# A nanobody interface with dynein axonemal light chain 4

The target is dynein axonemal light chain 4 from pig (Sus scrofa), a small subunit of the dynein motors of cilia and flagella.

Target sequence: MGETEGKKDEADYKRLQTFPLVRHSDMPEEMRVETMELCVTACEKFSNNNESAAKMIKETMDKKFGSSWHVVIGEGFGFEITHEVKNLLYLYFGGTLAVCVWKCS

Starting nanobody (VHH) sequence: EVQLVESGGGLVQPGRSLTLSCAASGFTVHNDLMGWYRQAPGKQRELVAAILLTLTLDADSVKGRFTISRDNAKNSIYLQMNSLRPEDTALYYCARFEIEDGQVTYDYWGQGTQVTVSS

A model of the two together, with the target as the first chain:
């Protein structure tokens, strides 16, 4: 087993933050992976328009998994929601952009 | 316990290829953020590649030459190294990165496998 010598390589960790890093999810694995890939695709396609990215994610999730899905995308906000069990994904891109996707009828 | 065991290193001529392997135990690799570091004598450790799900990242110094991949059935990751150069000579480490609350917080790495590129 290796270990860091008490100092992190901040440049390397910063580059790793370009991956979609899960903050919290209760989705089954296959659903979580599909949803994560959708989030990445939408945010890359609409990199300057979070509302458009959120709309793409919601519409795709409604079609795939049934309505009603809700999506928030942004930086520096708090939120509190109720969701159906096994239908929550909360992740970060770039260390700061939050994407939260959940179902609640 | 978490273990990462690197293999596949060796002495190769410039321009040739080598495949490094990393066998993981104590966890499954399929959903984890994994990568490869390298460190040459007297140099700082450098992240050369990383993989999460189907997404990959390469360092600029190896872009187009190295490819990271994962085989979930063998619980392993790989580094395909093509067009090797003397500058690629280093000890190569497989790494696993801990994610907490959407942030990379810590890493583990193995003992490494030596790659030497020389005429």
């Amino acid at each position: 087993m290796g270990e860091t010598e008490g100092k992190k390589d901040e440049a390397d960790y910063k580059r790793l933050q370009t991956f979609p890093l899960v903050r919290h999810s209760d989705m089954p694995e296959e659903m979580r992976v599909e949803t994560m890939e959708l989030c990445v695709t939408a945010c890359e396609k609409f990199s300057n328009n979070n509302e458009s990215a959120a709309k793409m994610i919601k519409e795709t999730m409604d079609k795939k998994f049934g309505s009603s899905w809700h999506v928030v995308i942004g930086e520096g906000f708090g939120f509190e929601i109720t969701h159906e069990v096994k239908n929550l994904l909360y992740l970060y891109f770039g260390g700061t952009l939050a994407v939260c996707v959940w179902k609640c009828s | 316990e978490v273990q990462l065991v690197e293999s596949g290193g060796g002495l190769v001529q410039p321009g040739r290829s080598l495949t490094l392997s990393c066998a993981a135990s104590g966890f499954t690799v399929h959903n984890d953020l994994m990568g490869w570091y390298r460190q040459a004598p007297g140099k700082q450790r450098e992240l050369v590649a990383a993989i999460l799900l189907t997404l990959t990242l390469d360092a600029d110094s190896v872009k187009g030459r190295f490819t990271i991949s994962r085989d979930n059935a063998k619980n392993s990751i790989y580094l395909q190294m093509n067009s090797l150069r003397p500058e690629d000579t280093a000890l190569y480490y497989c790494a696993r990165f801990e994610i907490e609350d959407g942030q990379v917080t810590y890493d583990y790495w193995g003992q490494g496998t030596q790659v030497t590129v020389s005429s």

Numbering is sequential along each chain and follows no antibody scheme. The site on the target includes its N-terminal tail, a helix bearing Y13 and L16, a loop with F19 and P20, strand residues L21 to R23 and Y92, and an acidic helical stretch from E29 to E44.

All structures and outcomes here come from computation, with no experimental measurement. Each variant is built from and compared with the incumbent, the best design so far.

## CDR2 and the surface around target F19 and E37

The first variant is T54->R, at a CDR2 threonine that only grazes target E37. It comes out slightly ahead in the prediction and becomes the incumbent. Arginine also makes little contact with E37, so the gain may reflect longer-range attraction to the acidic helix.

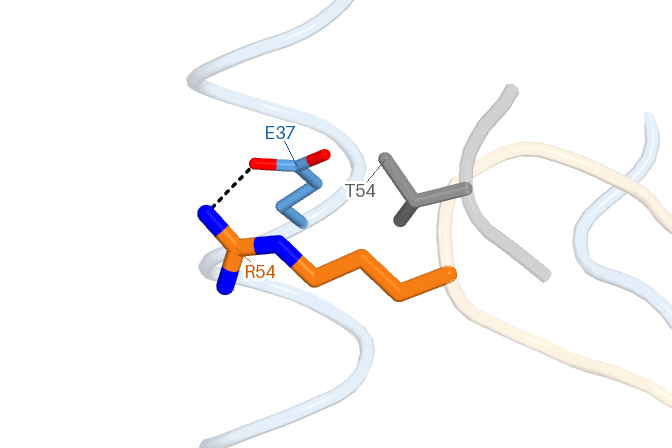
T54->R beside target E37, with the old side chain gray, the new one orange and target residues blue. Throughout, dashed lines are the polar contacts of just the one model drawn; a bond that most other predictions lack is treated as absent in the text.

In L52->Y/G102->A, the CDR2 leucine starts against target F19 and P20, and the CDR3 glycine shares a backbone hydrogen bond with target V22. Predicted binding is about the same, so the incumbent stays. Tyrosine adds target L21 and M36, while alanine keeps the bond and meets target L21, R23 and Y92. Packing lost elsewhere, at target E29 and R15, may offset these additions.

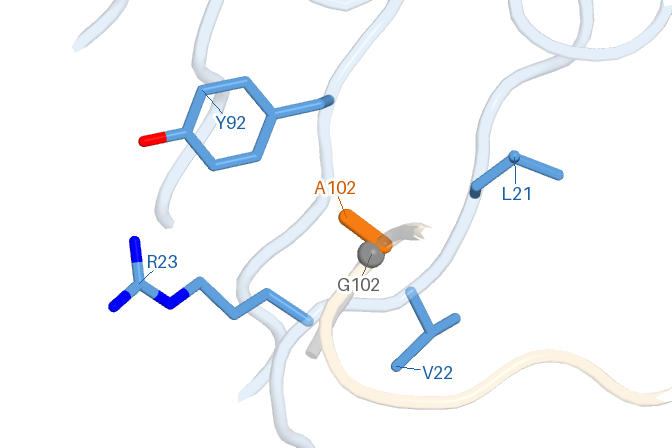
G102->A with target L21, V22, R23 and Y92.

D58->Y replaces a CDR2 aspartate whose backbone hydrogen-bonds to target R15. The modelled interaction gets weaker, and aspartate is retained. Tyrosine finds no steady partner, suggesting that a small acidic residue is better suited to lie near this arginine.

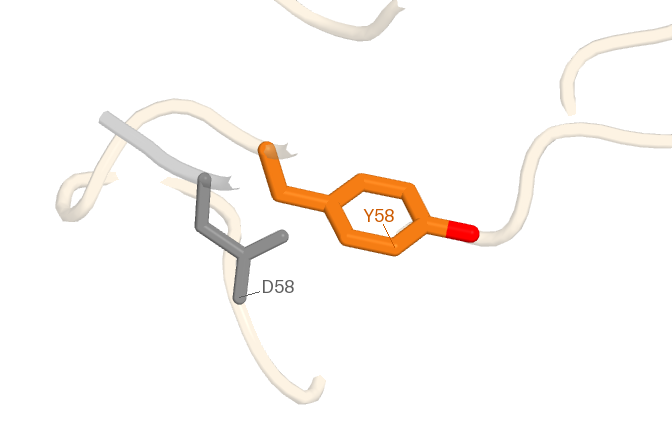
D58->Y, with no target residue close enough to be drawn.

L57->T/Y106->S changes a CDR2 leucine lying on target R15 and F19 and a CDR3 tyrosine resting on target E5 and G6. The prediction is essentially level, and neither is kept. Threonine holds only F19 and serine makes little contact, but new hydrogen bonds from binder D107 to target T4 may compensate.

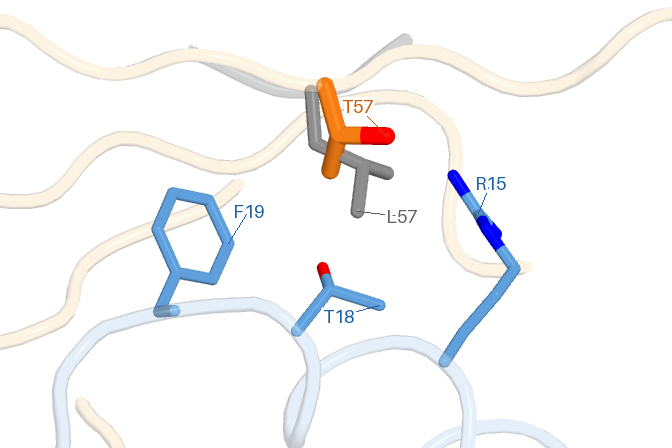
L57->T with target R15, T18 and F19.

## The loops around target L16 and L21

L52->I/I99->W alters the leucine on target F19 and P20 and a CDR3 isoleucine on target L21. This variant falls far behind in the prediction and is dropped. It has no reliable modelled placement, so contacts cannot explain the result. Tryptophan may be too bulky, or isoleucine's branch near the backbone may fit poorly.

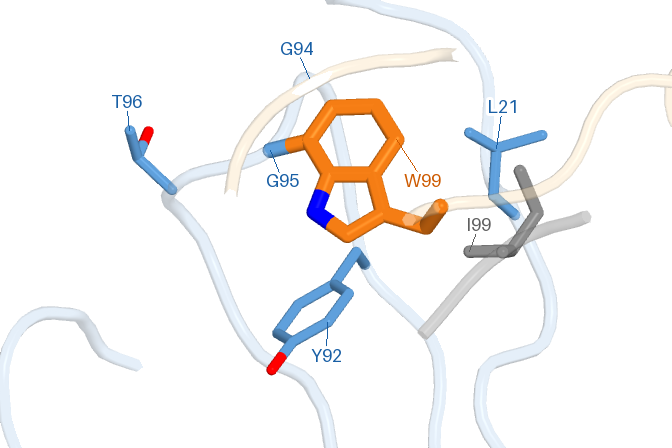
I99->W near target L21, Y92 and G95, with the old binder laid onto the new pose.

L52->H/G102->A/Q103->E changes the same leucine, the glycine bonded to target V22, and a CDR3 glutamine now only brushing target Q17 and L21. The combination is expected to hurt greatly and is set aside. The binder shifts: histidine scarcely reaches target F19, alanine trades the V22 bond for contact with target Y13, and glutamate forms a salt bridge with target K8. Polar histidine may serve the hydrophobic patch poorly, though its effect is not isolated.

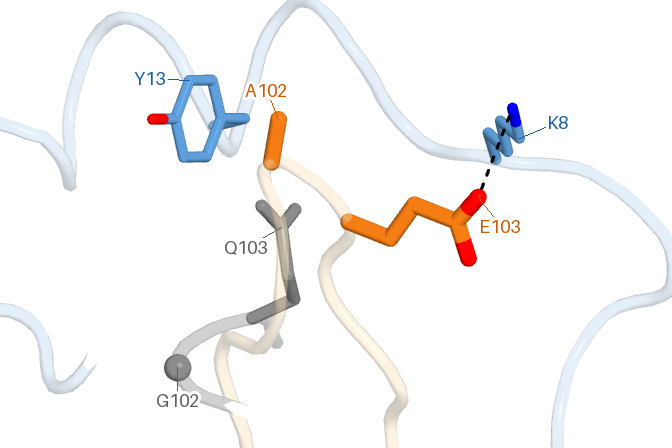
G102->A/Q103->E with target K8 and Y13, the old binder overlaid on the new pose.

L33->I reshapes a CDR1 side chain seated on target L16 and F19. Predicted binding hardly moves, and leucine stays. Isoleucine keeps both contacts, which suggests that either aliphatic shape fits.

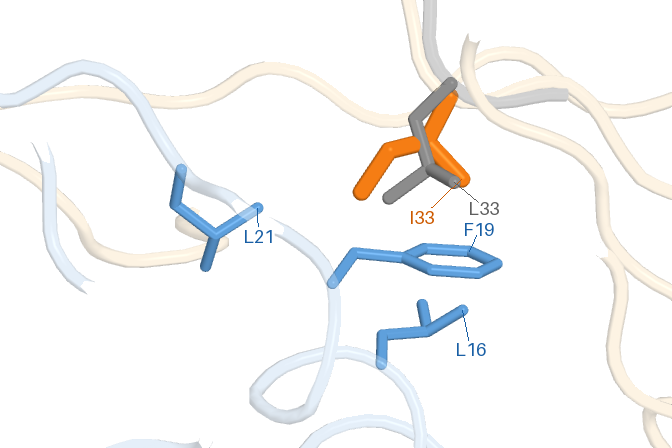
L33->I with target L16, F19 and L21.

D101->N/Q103->E moves a negative charge along CDR3. The aspartate lightly touches target V22, R23 and Y92, as the glutamine does target Q17 and L21. The variant roughly ties in the prediction and is not adopted. Both replacements remain peripheral, probably too loosely engaged for their charge to matter much.

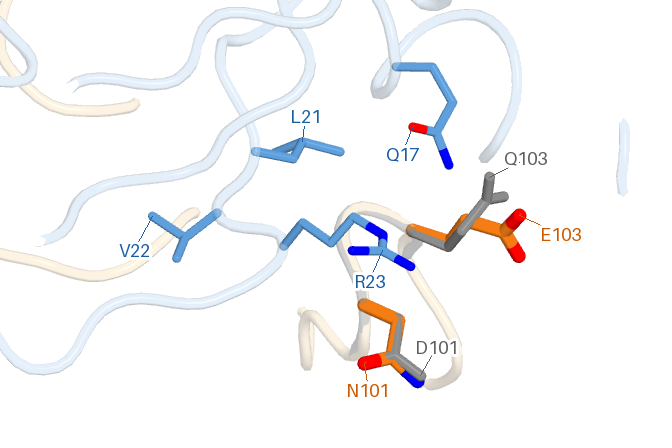
D101->N/Q103->E with target Q17, L21, V22 and R23.

G102->I/Y106->F replaces the glycine bonded to target V22 and the tyrosine on target E5 and G6. The modelled interaction gets much weaker, leaving the incumbent in place. In a shifted pose, isoleucine meets target R23 and Y92 without the V22 bond, while phenylalanine moves to target Y13. A branched side chain at 102 may obstruct the backbone pairing.

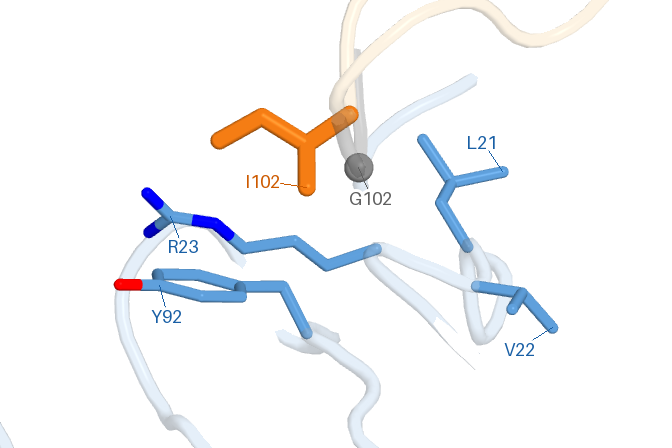
G102->I with target L21, V22, R23 and Y92.

## The helix face at target V33 and M36

I51->W/L53->N/Y108->H changes a CDR2 leucine resting on target M36 and E37, along with an isoleucine and a tyrosine that skim target F19 and E3, respectively. The variant is predicted to bind far more weakly and is discarded. No dependable pose emerges. Lost hydrophobic packing at binder position 53 is one possible cause, and crowding at 51 is another.

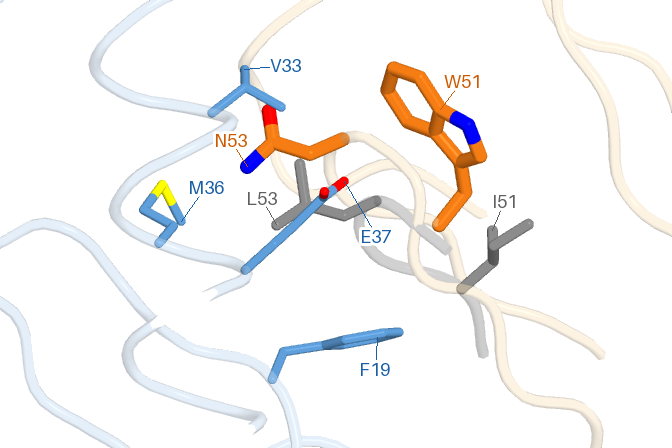
I51->W/L53->N with target F19, V33, M36 and E37.

H30->W/L53->V alters that leucine on target M36 and E37 together with a CDR1 histidine just touching target V33. It comes out far behind in the prediction and is not kept. Its placement is also uncertain. Both variants that remove binder L53 fare badly, hinting that leucine's reach matters, but neither changes it alone.

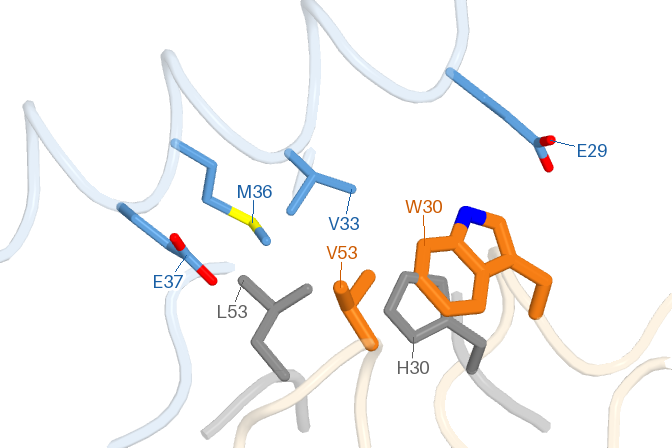
H30->W/L53->V with target E29, V33, M36 and E37.

## The CDR3 tip and the target strands

A50->L/L57->V/G102->W involves an alanine on target F19, the leucine on target R15 and F19, and the glycine bonded to target V22. Together the substitutions are expected to hurt severely, and the incumbent stands. The CDR2 positions keep their partners, and tryptophan reaches target Q17, L21, Y92 and G95. However, the V22 bond disappears, as does the packing of binder L47 against target D12 and L16. Added bulk may prevent the binder from seating closely.

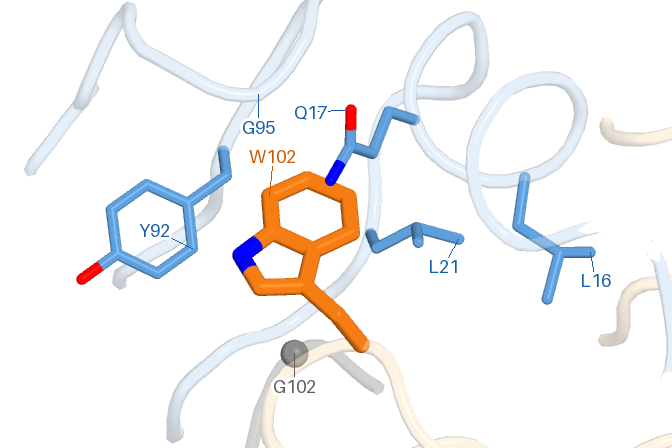
G102->W with target Q17, L21, Y92 and G95, the old binder overlaid on the new pose.

H30->R/G102->A replaces the histidine grazing target V33 and the glycine paired with target V22. This variant is predicted to bind more tightly and becomes the incumbent. Alanine preserves the V22 bond, nestles against target L21, R23 and Y92, and hydrogen-bonds through its backbone to target Q17. Arginine lies loosely by target E30 and V33. Modest filling and charge attraction could each contribute.

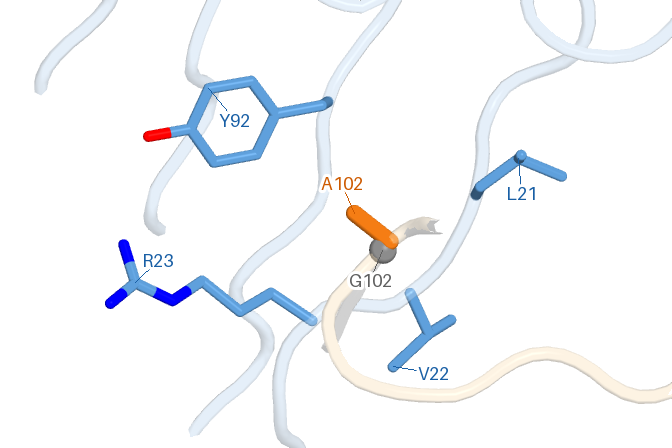
G102->A among target L21, V22, R23 and Y92.

## CDR1 and the neighbouring loops

In N31->Y/L52->Y/Y106->S, the CDR1 asparagine initially hydrogen-bonds to target E29 and lies against it and V33. The leucine covers target F19 and P20, and the CDR3 tyrosine now only brushes target Y13. The modelled interaction gets stronger, and all three substitutions carry forward.

Binder Y31 keeps the packing and hydrogen-bonds to target E30 and, through its backbone, R32. Binder Y52 spans target F19 and M36 and also bonds to R32, while binder S106 stays peripheral. Tyrosine's ring and hydroxyl plausibly suit this mixed nonpolar and charged surface. The changes at 52 and 106 appeared earlier in neutral variants, so the gain may depend on position 31 or on the combination.

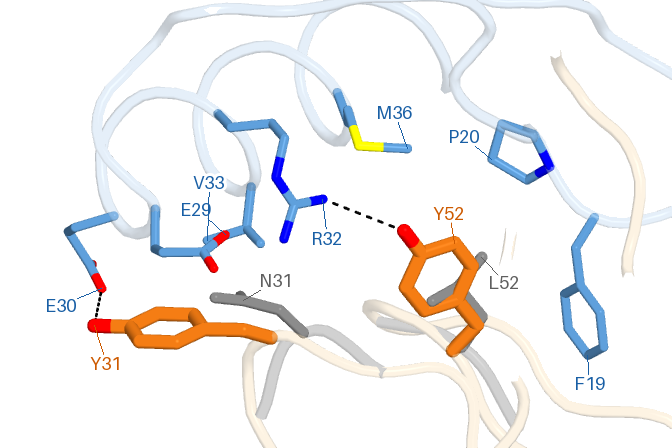
N31->Y/L52->Y with target F19, E29, E30, R32, V33 and M36.

L33->D/D101->T/T105->Q changes the leucine on target L16 and F19, an aspartate skimming target V22 and R23, and a threonine skimming target Y13. Predicted binding is far weaker, and none is retained. The pose shifts, all three new residues make only faint contact, and binder F97 leaves target Y13. Placing a charge against the hydrophobic patch is the likeliest cause, since isoleucine was tolerated there.

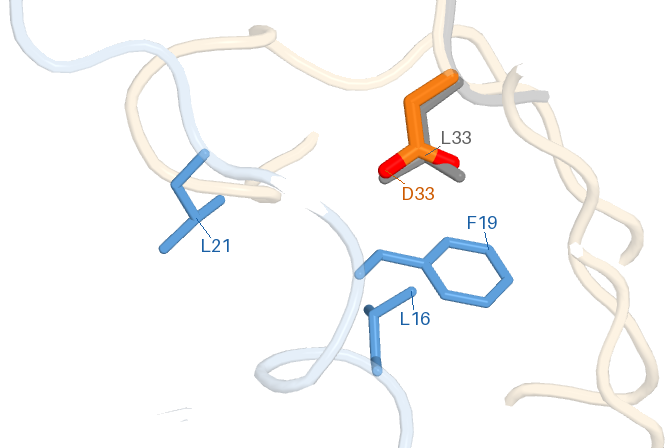
L33->D with target L16, F19 and L21.

A102->G/S106->G removes the methyl group lying on target L21, R23 and Y92, and a serine side chain just reaching target Y13. The prediction is about unchanged, and the incumbent remains. Binder G102 keeps the backbone bond to target V22, and binder G106 stays marginal. That bond may therefore matter more than alanine's packing.

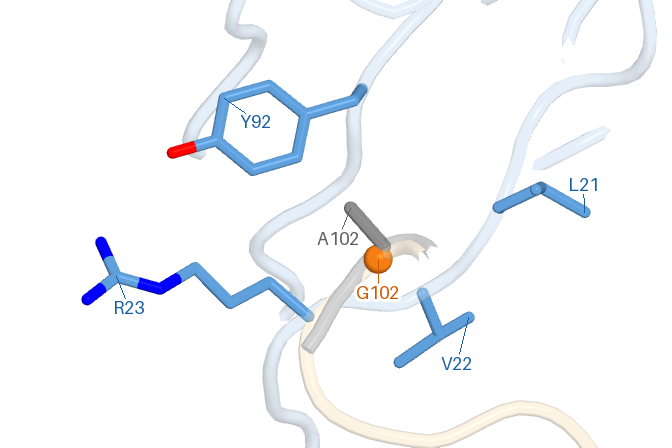
A102->G with target L21, V22, R23 and Y92.

## The whole interface

The best design carries H30->R/N31->Y/L52->Y/T54->R/G102->A/Y106->S. It comes out far ahead of the start in the prediction, with a confidently modelled interface.

Final sequence: EVQLVESGGGLVQPGRSLTLSCAASGFTVRYDLMGWYRQAPGKQRELVAAIYLRLTLDADSVKGRFTISRDNAKNSIYLQMNSLRPEDTALYYCARFEIEDAQVTSDYWGQGTQVTVSS

In this model, binder R30 forms a salt bridge with target E30. Binder R54 forms another with target E44 and hydrogen-bonds to target E37 and T41.

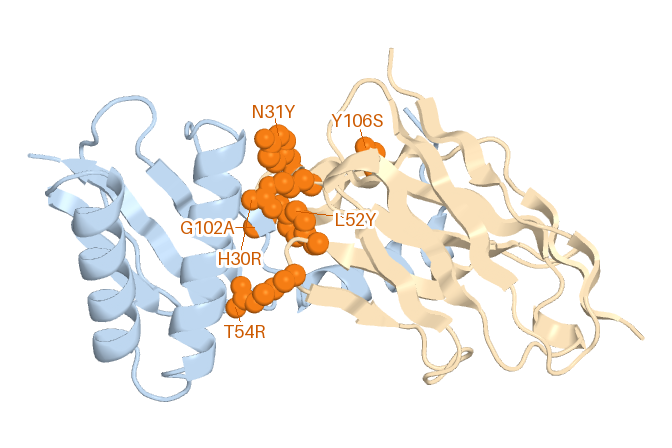
The final complex, with the target pale blue, the binder pale orange and side chains that differ from the start as orange spheres.

The predictions favor nonpolar cover for target Y13, L16, F19 and L21, supplied by binder L33, L47, A50, L55, L57, F97, I99 and V104. Along the acidic helix, they favor a binder with arginines at 30 and 54, tyrosines at 31 and 52, and leucine at 53, although only R54 among these is tested alone. Binder position 102 does best with glycine or alanine and an intact backbone bond to target V22, while 101, 103 and 106 tolerate some variation.

The predictions disfavor tyrosine in place of binder D58. With less certainty, because the substitutions come in groups, they also argue against charge at 33, shorter side chains at 53, and added bulk at 99 or 102.